Substitutions in an antibody Fv against a mycobacterial glycoside hydrolase family 5 C-terminal domain-containing protein

Target (residues cited without a prefix): MVYDPTQPPIGDNVNTANLETLAQPYPQVVAGTPNSWSFDNGVFQFSYSTEHADGTGAFAAGSQTTISVPTVEFPSGYQVTVTGGEVISAPNAPALIIASNAGATAVSVTVSPAATG

Starting Fv (heavy chain H:, light chain L:, each numbered sequentially): VH: QVQLVQSGAEVKKPGSSVKVSCKASGGSFRYSIIGWVRQAPGQGLEWVGSVLTYIGVANYARKFQGRVTITADKSSNIAYMELTSLRFEDTAVYYCARWRLEDYGNYLTSTKDALDVWGQGTTVTVSS VL: QSALTQPPSASGSPGQSVTISCTGTYNDVKPLGRVSWYQQHAGKVPKLMIFENSKRPSGVPDRFSGSKSGNTASLTVSGLQAEDEADYYCSSRALKPFARVFGGGTKLTVL

Computed backbone of the complex, before any changes:
Amino acid sequence: MVYDPTQPPIGDNVNTANLETLAQPYPQVVAGTPNSWSFDNGVFQFSYSTEHADGTGAFAAGSQTTISVPTVEFPSGYQVTVTGGEVISAPNAPALIIASNAGATAVSVTVSPAATG
Amino acid sequence: QVQLVQSGAEVKKPGSSVKVSCKASGGSFRYSIIGWVRQAPGQGLEWVGSVLTYIGVANYARKFQGRVTITADKSSNIAYMELTSLRFEDTAVYYCARWRLEDYGNYLTSTKDALDVWGQGTTVTVSS
Amino acid sequence: QSALTQPPSASGSPGQSVTISCTGTYNDVKPLGRVSWYQQHAGKVPKLMIFENSKRPSGVPDRFSGSKSGNTASLTVSGLQAEDEADYYCSSRALKPFARVFGGGTKLTVL
Repeated sequence: MVYDPTQPPIGDNVNTANLETLAQPYPQVVAGTPNSWSFDNGVFQFSYSTEHADGTGAFAAGSQTTISVPTVEFPSGYQVTVTGGEVISAPNAPALIIASNAGATAVSVTVSPAATG
Repeated sequence: QVQLVQSGAEVKKPGSSVKVSCKASGGSFRYSIIGWVRQAPGQGLEWVGSVLTYIGVANYARKFQGRVTITADKSSNIAYMELTSLRFEDTAVYYCARWRLEDYGNYLTSTKDALDVWGQGTTVTVSS
Repeated sequence: QSALTQPPSASGSPGQSVTISCTGTYNDVKPLGRVSWYQQHAGKVPKLMIFENSKRPSGVPDRFSGSKSGNTASLTVSGLQAEDEADYYCSSRALKPFARVFGGGTKLTVL
């Protein structure tokens, strides 16, 4: 895409490849304490405990974690794998919502491009 | 009727590498986490790492990070664990085990939080 | 160091009940989550006996029961039989993605 400096930096006047590099999935609200996350080769991975960060207790079962999943990074949709929780948001929603399972103390999540097979 | 069948015993020298295979039959390899667990002689069970067979994403216990590679081949239903720079302390039986995922359409999740199917084990002996 | 603490041994006479404990000991498993229990006879592969704290897979006798209270899980073997002599391991999820931890194991002896 040839950049046109006479136009505002919106729409076709944006380098789509650079936008995709800057727009990454990330945890917005965590019902617990984040452990780690990464976004490599189009796969987002995130793990967290259900404990409060100060160690004084745990979030209740069913407490919700929200992950931003930008459409630009998953233009054909996404697939989720989760242990310790379940997905309660609509398929391909830009805000992925996970409810922790009763008795779960750790939750692991992947978000990957929608699988064909 | 799900079975995990592992490759045969190996005798290796220190500093070499071993690659153990784990073939799934009669079940849903595609929707599984395949875990690797080892047991040194007279010792307990020790987690090595896992692979999400559907997408090939692997995670390793800290002790093995940098020396282990776990992979999955969906077309053949085989998971592999390769351990490099072998030491005498790596002498153990290496098991693969299934942590089953259920398919809910837009996500996969485990409703049984356990290793429900185990391979027969592969004995790796590291000796000079 | 095991992330889950089990007594190294336990014993009982035939017909008695024995309880094996499993307590979370490291930050990466605290508080203790859902627990599974595995039986391993000498020279054999581990076998799943209990999952999700208290559920039995098909084919496991009901004399094997599990419970969890706070940070401690328990496996109880009632009506103890000679064939119950084995090592028993608890396991729970680790904080590392898609990972598990095991207890150090308990050798159950039938007297």

Every structure and binding effect described here was predicted by computation rather than measured.

Trial 1. The H:S110P+H:L115F+L:K96Q variant, set against the starting design, was a stronger predicted binder and became the template, the best design so far. In CDR-H3, serine 110 had only grazed target V82 and T83, whereas proline packed against T83 and may have stiffened the loop. H:115 made no lasting contact as either residue, and L:96 stayed at the fringe near N35. The gain could not be assigned to any one substitution.

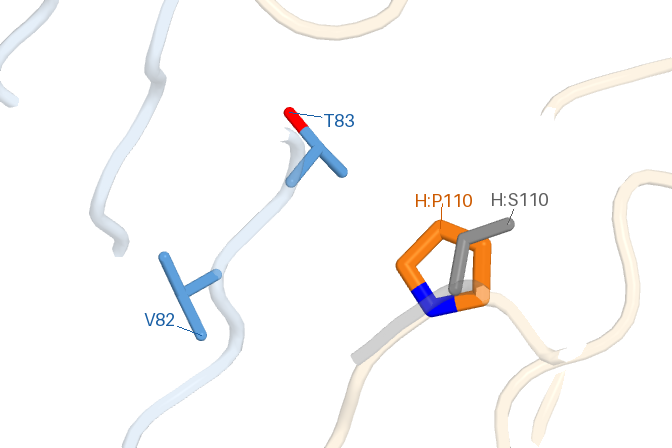
H:S110P beside target V82 and T83, with the old side chain gray, the new one orange and target residues blue. Each close-up shows one of several predicted models, with close polar atoms joined by dashes; some don't hold up in repeat predictions, and the text doesn't count them.

Trial 2. Our model estimated that H:L52F+H:Y54K greatly diminished binding, so the template stood. In CDR-H2, leucine 52 had rested on both T81 and T110, but phenylalanine kept only T81. Lysine 54 hydrogen-bonded to Q79, where tyrosine had packed. The new polar contact perhaps could not repay the lost packing.

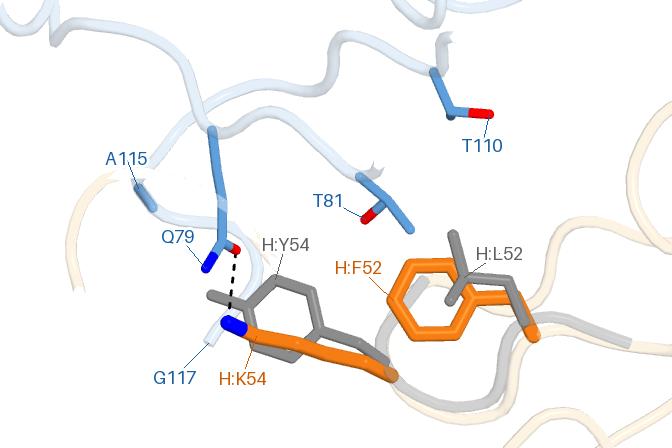
H:L52F and H:Y54K with target Q79, T81, T110, A115 and G117.

Trial 3. Following L:G33N+L:Q96L, predicted binding was reduced, and the pair was dropped. Glycine 33 in CDR-L1 had offered T105 only a backbone hydrogen bond; asparagine packed on T105 and bonded to its backbone and side chain. L:96 still just brushed N35, while L:R34 lost its contact with G103. These mixed changes did not clearly explain the decline.

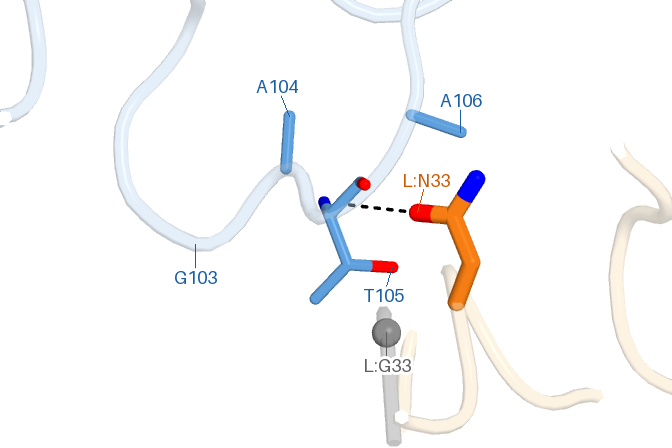
L:G33N with target G103, A104, T105 and A106.

Trial 4. The prediction for H:L101Y+H:Y107F+L:R93D was that binding fell steeply, and the template was kept. No reliable complex emerged, leaving only the old contacts to reason from. H:L101 had packed on T81, H:Y107 had covered V80, V82, E86 and V87, and L:R93 had hydrogen-bonded to T83. Added bulk, a missing hydroxyl or a reversed charge could each have been responsible.

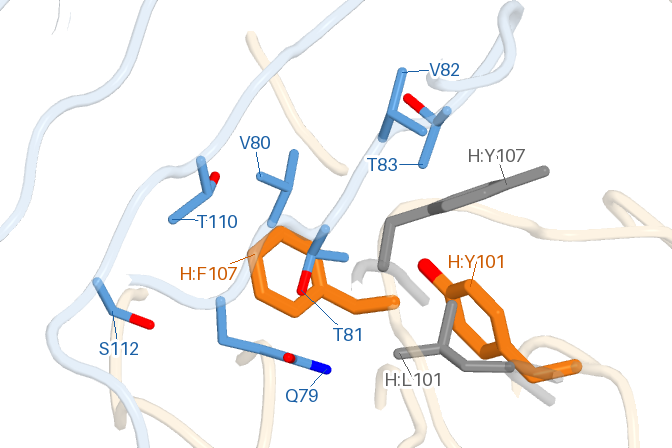
H:L101Y and H:Y107F, overlaid on the template's pose, near target Q79 to T83, T110 and S112.

Trial 5. H:L108V+H:T109S was expected to lower affinity and was not retained. H:108 kept its packing on T81 and its backbone hydrogen bonds to V80 and V82, the kind that pair adjacent strands. Serine 109 still bonded to the V82 backbone but, lacking threonine's methyl group, no longer packed there. H:L101 and H:N106 also lost contacts, suggesting that smaller side chains seated CDR-H3 less snugly.

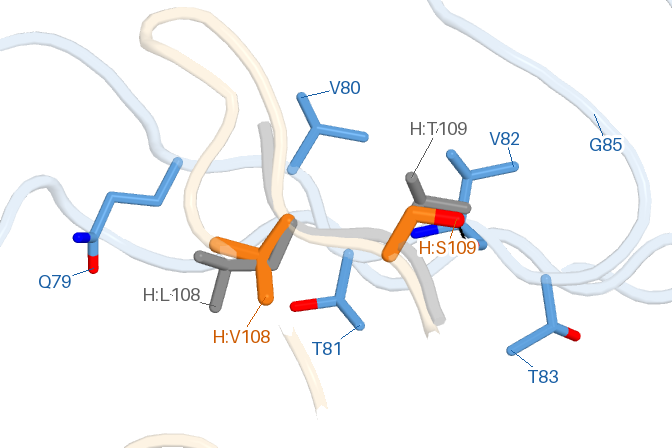
H:L108V and H:T109S along target Q79 to T83 and G85.

Trial 6. The H:I55G+H:L108N variant was a far weaker predicted binder than the template, which stayed in place. The variant could not be positioned with confidence. Glycine removed the side chain that had packed on V43 and S112, and asparagine put a polar amide where leucine had lain against T81. Either loss of nonpolar surface might have mattered.

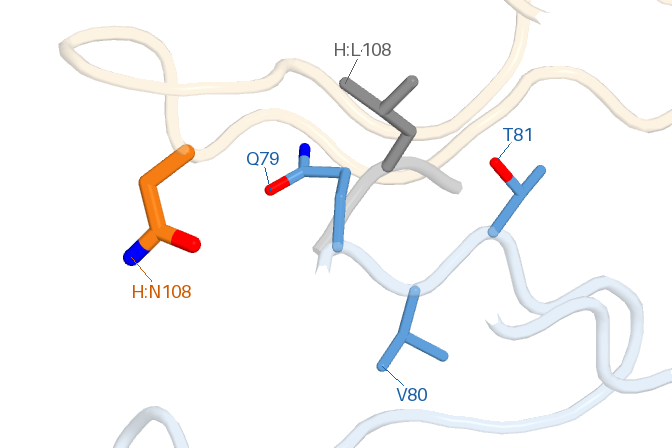
H:L108N, overlaid on the template's pose, beside target Q79, V80 and T81.

Trial 7. Our model estimated that H:Y107F+H:P110K+L:R34T sharply diminished binding, with no dependable pose, and the set was discarded. It removed the tyrosine hydroxyl from the V80 to V87 patch, exchanged the rigid proline on T83 for a flexible, charged lysine, and shortened the residue touching G103 and A104. H:Y107F had now featured in two large losses, though never alone.

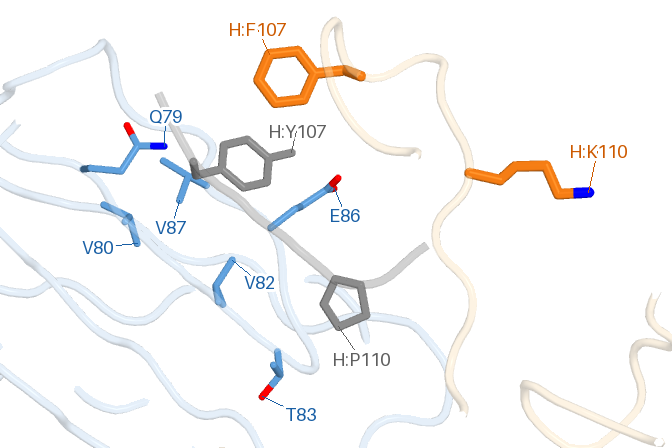
H:Y107F and H:P110K, overlaid on the template's pose, near target Q79, V80, V82, T83, E86 and V87.

Trial 8. Following H:Y54K+H:D103V, predicted binding was greatly reduced, and the template remained. The variant's placement was uncertain. Both original residues had been near Q79, the tyrosine packing on it and the aspartate hardly reaching it. Together with trial 2, this suggested that lysine was a poor substitute for the ring at H:54, although the valine may have contributed.

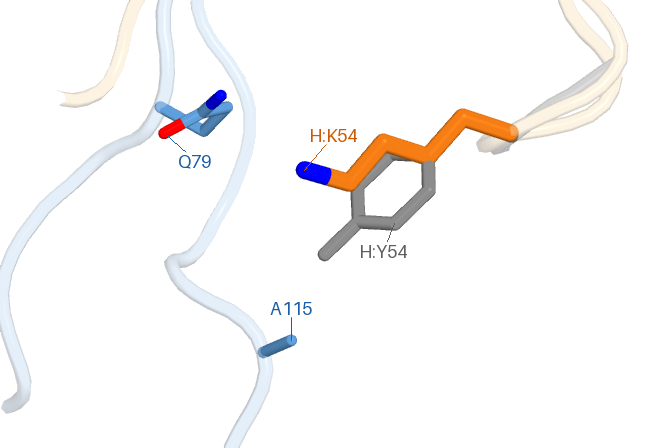
H:Y54K, overlaid on the template's pose, with target Q79 and A115.

Trial 9. The prediction for H:N106H+L:F98M was that binding stayed about level, so the template was unchanged. Histidine 106 preserved asparagine's packing on the target loop residue P91 and added a backbone hydrogen bond with V80. In CDR-L3, methionine 98 only skimmed Q45 and S108, much as phenylalanine had. Both positions appeared to have some latitude, and the extra bond brought no evident net gain.

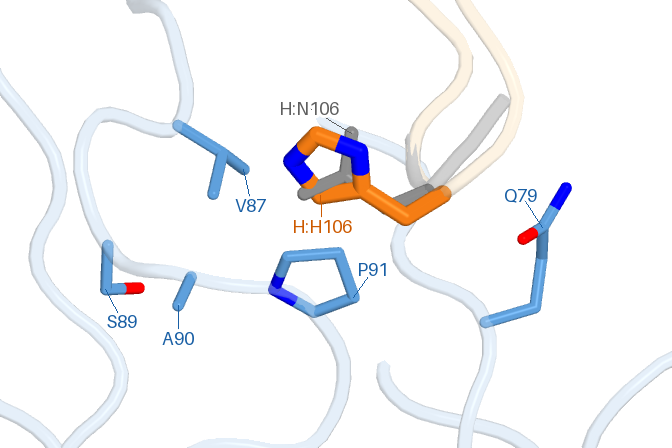
H:N106H with target Q79, V87, S89, A90 and P91.

Trial 10. H:L108G+L:L32I+L:F98I was expected to lower affinity severely, gave no trustworthy complex and was set aside. The two light-chain residues had made only marginal contacts, L:L32 with T105 and L:F98 with Q45, S108 and T110. Glycine at H:108 was the likelier cause, since it removed the side chain on T81 and could have loosened the backbone paired with V80 and V82.

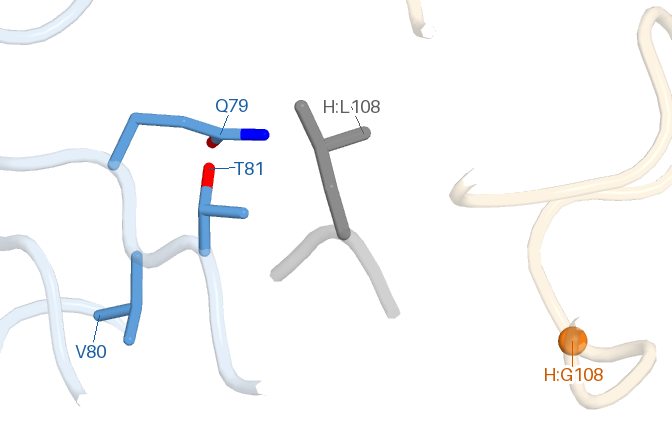
H:L108G, overlaid on the template's pose, beside target Q79, V80 and T81.

Trial 11. The H:Y54V+H:L108N+L:Q96M variant was a much weaker predicted binder than the template and was not adopted. Its binding mode was unresolved. Valine removed the ring that had lain on Q79, and asparagine again replaced the leucine over T81. Because L:Q96 had scarcely touched N35, the heavy-chain substitutions were the more plausible explanation.

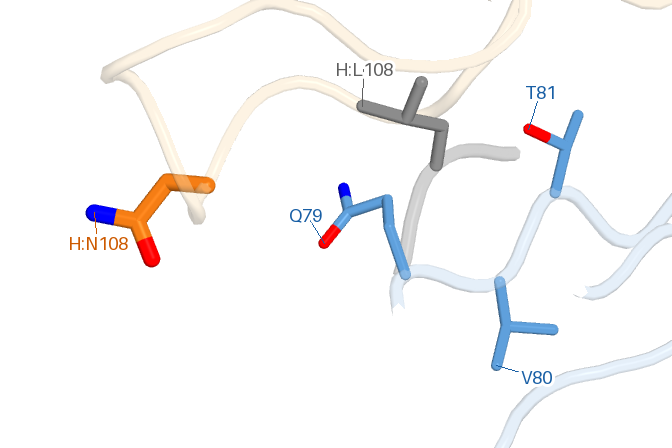
H:L108N, overlaid on the template's pose, with target Q79, V80 and T81.

Trial 12. Our model estimated that H:I55V+L:P31D left binding essentially unchanged, and the template held. Valine 55 still packed on V43 and S112, so a slightly smaller branched side chain seemed sufficient. Aspartate 31 kept proline's packing on T105 but lost the backbone hydrogen bond to it and the contact with E51. New contacts elsewhere, including H:V57 and L:P97 on Q45, may have compensated.

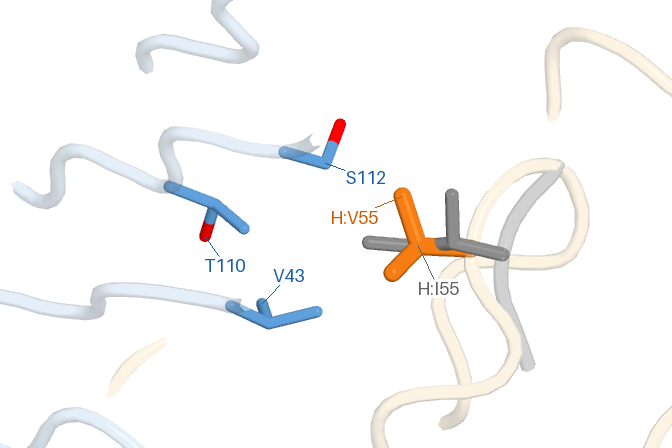
H:I55V with target V43, T110 and S112.

Trial 13. Following H:L108N+L:L32H, predicted binding was drastically reduced, with no convincing pose, and neither substitution was kept. L:L32 had made only glancing contact with T105. All three variants carrying H:L108N had now fared badly with different partners, suggesting that asparagine could not supply the nonpolar packing on T81 that leucine and valine had provided.

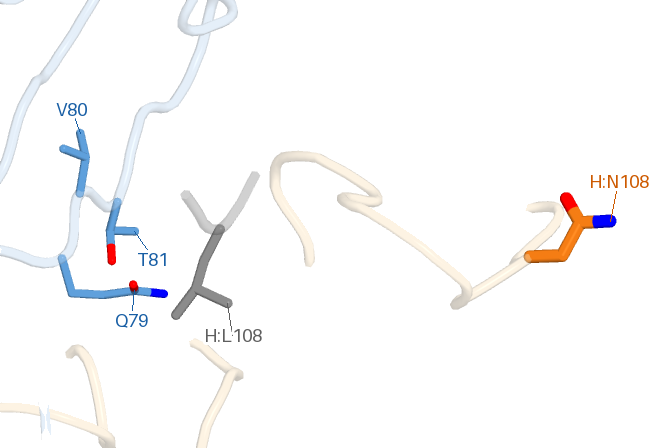
H:L108N, overlaid on the template's pose, next to target Q79, V80 and T81.

Trial 14. The prediction for L:G33N+L:R34P was that binding rose, and this variant became the template. Asparagine 33 retained glycine's backbone hydrogen bond to T105, added bonds to that residue's side chain and to the backbones of T105 and A106, and packed on both. Proline 34 kept arginine's contact with G103 but not A104, and elsewhere L:R93 lost its hydrogen bond to T83. Since L:G33N had also been part of trial 3's decline, its value seemed to depend on context; proline may have shaped CDR-L1 to present it better.

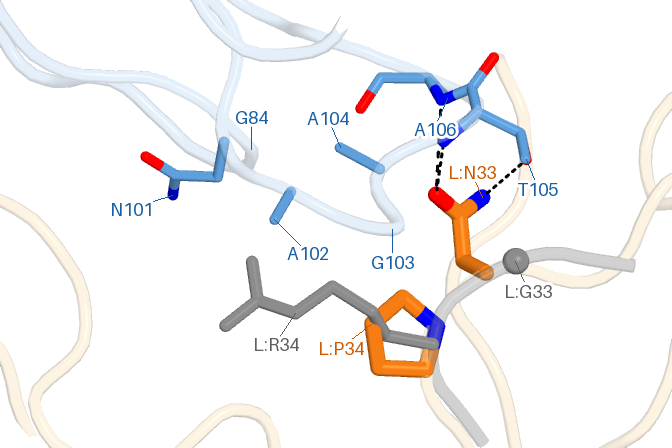
L:G33N and L:R34P with target G84 and N101 to A106.

Trial 15. H:W99F+H:D103E+H:Y107W was expected to lower affinity greatly, and the new template stood. No credible complex was obtained. Each substitution kept its chemical class but changed size: a smaller ring at T83, a longer acid near Q79, and a larger ring where tyrosine had packed on V80, E86 and V87. Crowding at H:107 was one possible cause.

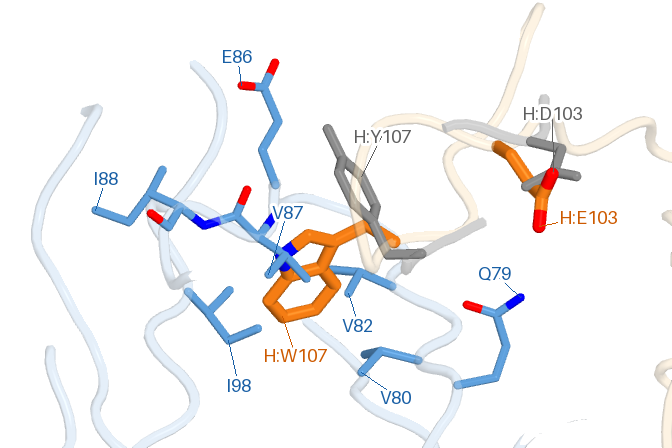
H:Y107W and H:D103E, overlaid on the template's pose, near target Q79, V80, V82, E86, V87, I88 and I98.

Trial 16. The H:W99D+L:P31K+L:P97I variant was a roughly equivalent predicted binder to the template and did not replace it. Aspartate 99 gave up tryptophan's packing on T83, implying that this contact was dispensable. Lysine 31 kept the backbone hydrogen bond to T105 but lost proline's packing on E51 and T105. Isoleucine 97 stayed on Q45 and S47 while trading S108 for F46.

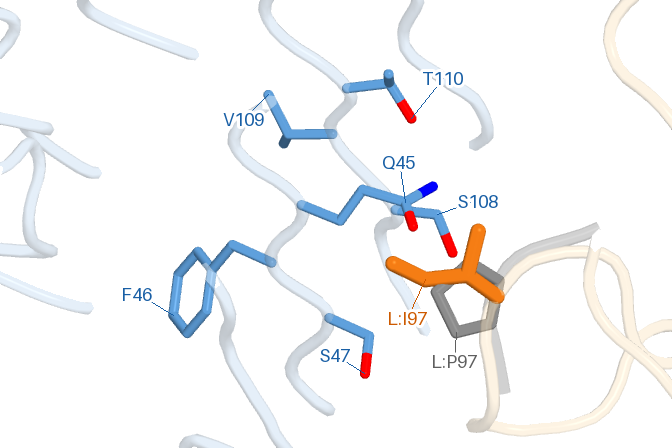
L:P97I with target Q45, F46, S47, S108, V109 and T110.

The best design overall came from trial 14 and carried H:S110P+H:L115F+L:K96Q+L:G33N+L:R34P. It had a confidently modelled interface and stronger predicted binding than the starting design.

Final Fv: VH: QVQLVQSGAEVKKPGSSVKVSCKASGGSFRYSIIGWVRQAPGQGLEWVGSVLTYIGVANYARKFQGRVTITADKSSNIAYMELTSLRFEDTAVYYCARWRLEDYGNYLTPTKDAFDVWGQGTTVTVSS VL: QSALTQPPSASGSPGQSVTISCTGTYNDVKPLNPVSWYQQHAGKVPKLMIFENSKRPSGVPDRFSGSKSGNTASLTVSGLQAEDEADYYCSSRALQPFARVFGGGTKLTVL

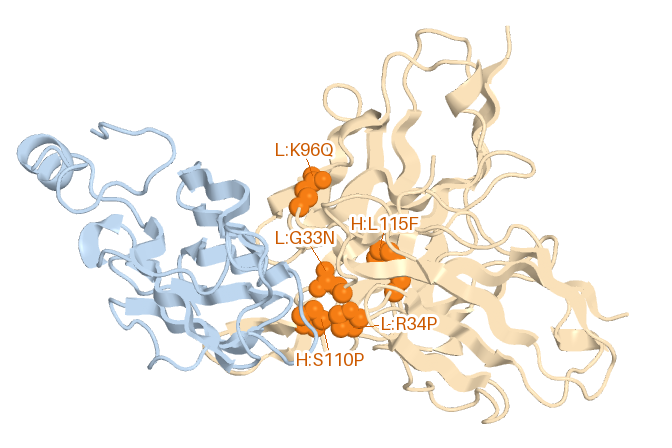
The final complex, with the target pale blue, the binder pale orange and the side chains that differ from the start as orange spheres.

The predictions favored a binder whose CDR-H3 paired with the target strand from Q79 to T83. That meant leucine at H:108, bonding through its backbone to V80 and V82 while covering T81, flanked by tyrosine at H:107 on V80, E86 and V87, threonine at H:109 and proline at H:110. CDR-H2 did best with leucine at H:52 on T81 and T110, tyrosine at H:54 on Q79, and isoleucine or valine at H:55 on V43 and S112. At the target's G103 to A106 stretch, a hydrogen-bonding asparagine at L:33 was favored when proline followed it.

H:99, H:106, L:31, L:97 and L:98 each accepted a replacement with little predicted change. The substitutions to avoid were asparagine or glycine at H:108, lysine at H:54 and other aromatic rings at H:107, with the caution that each was tested only alongside other substitutions.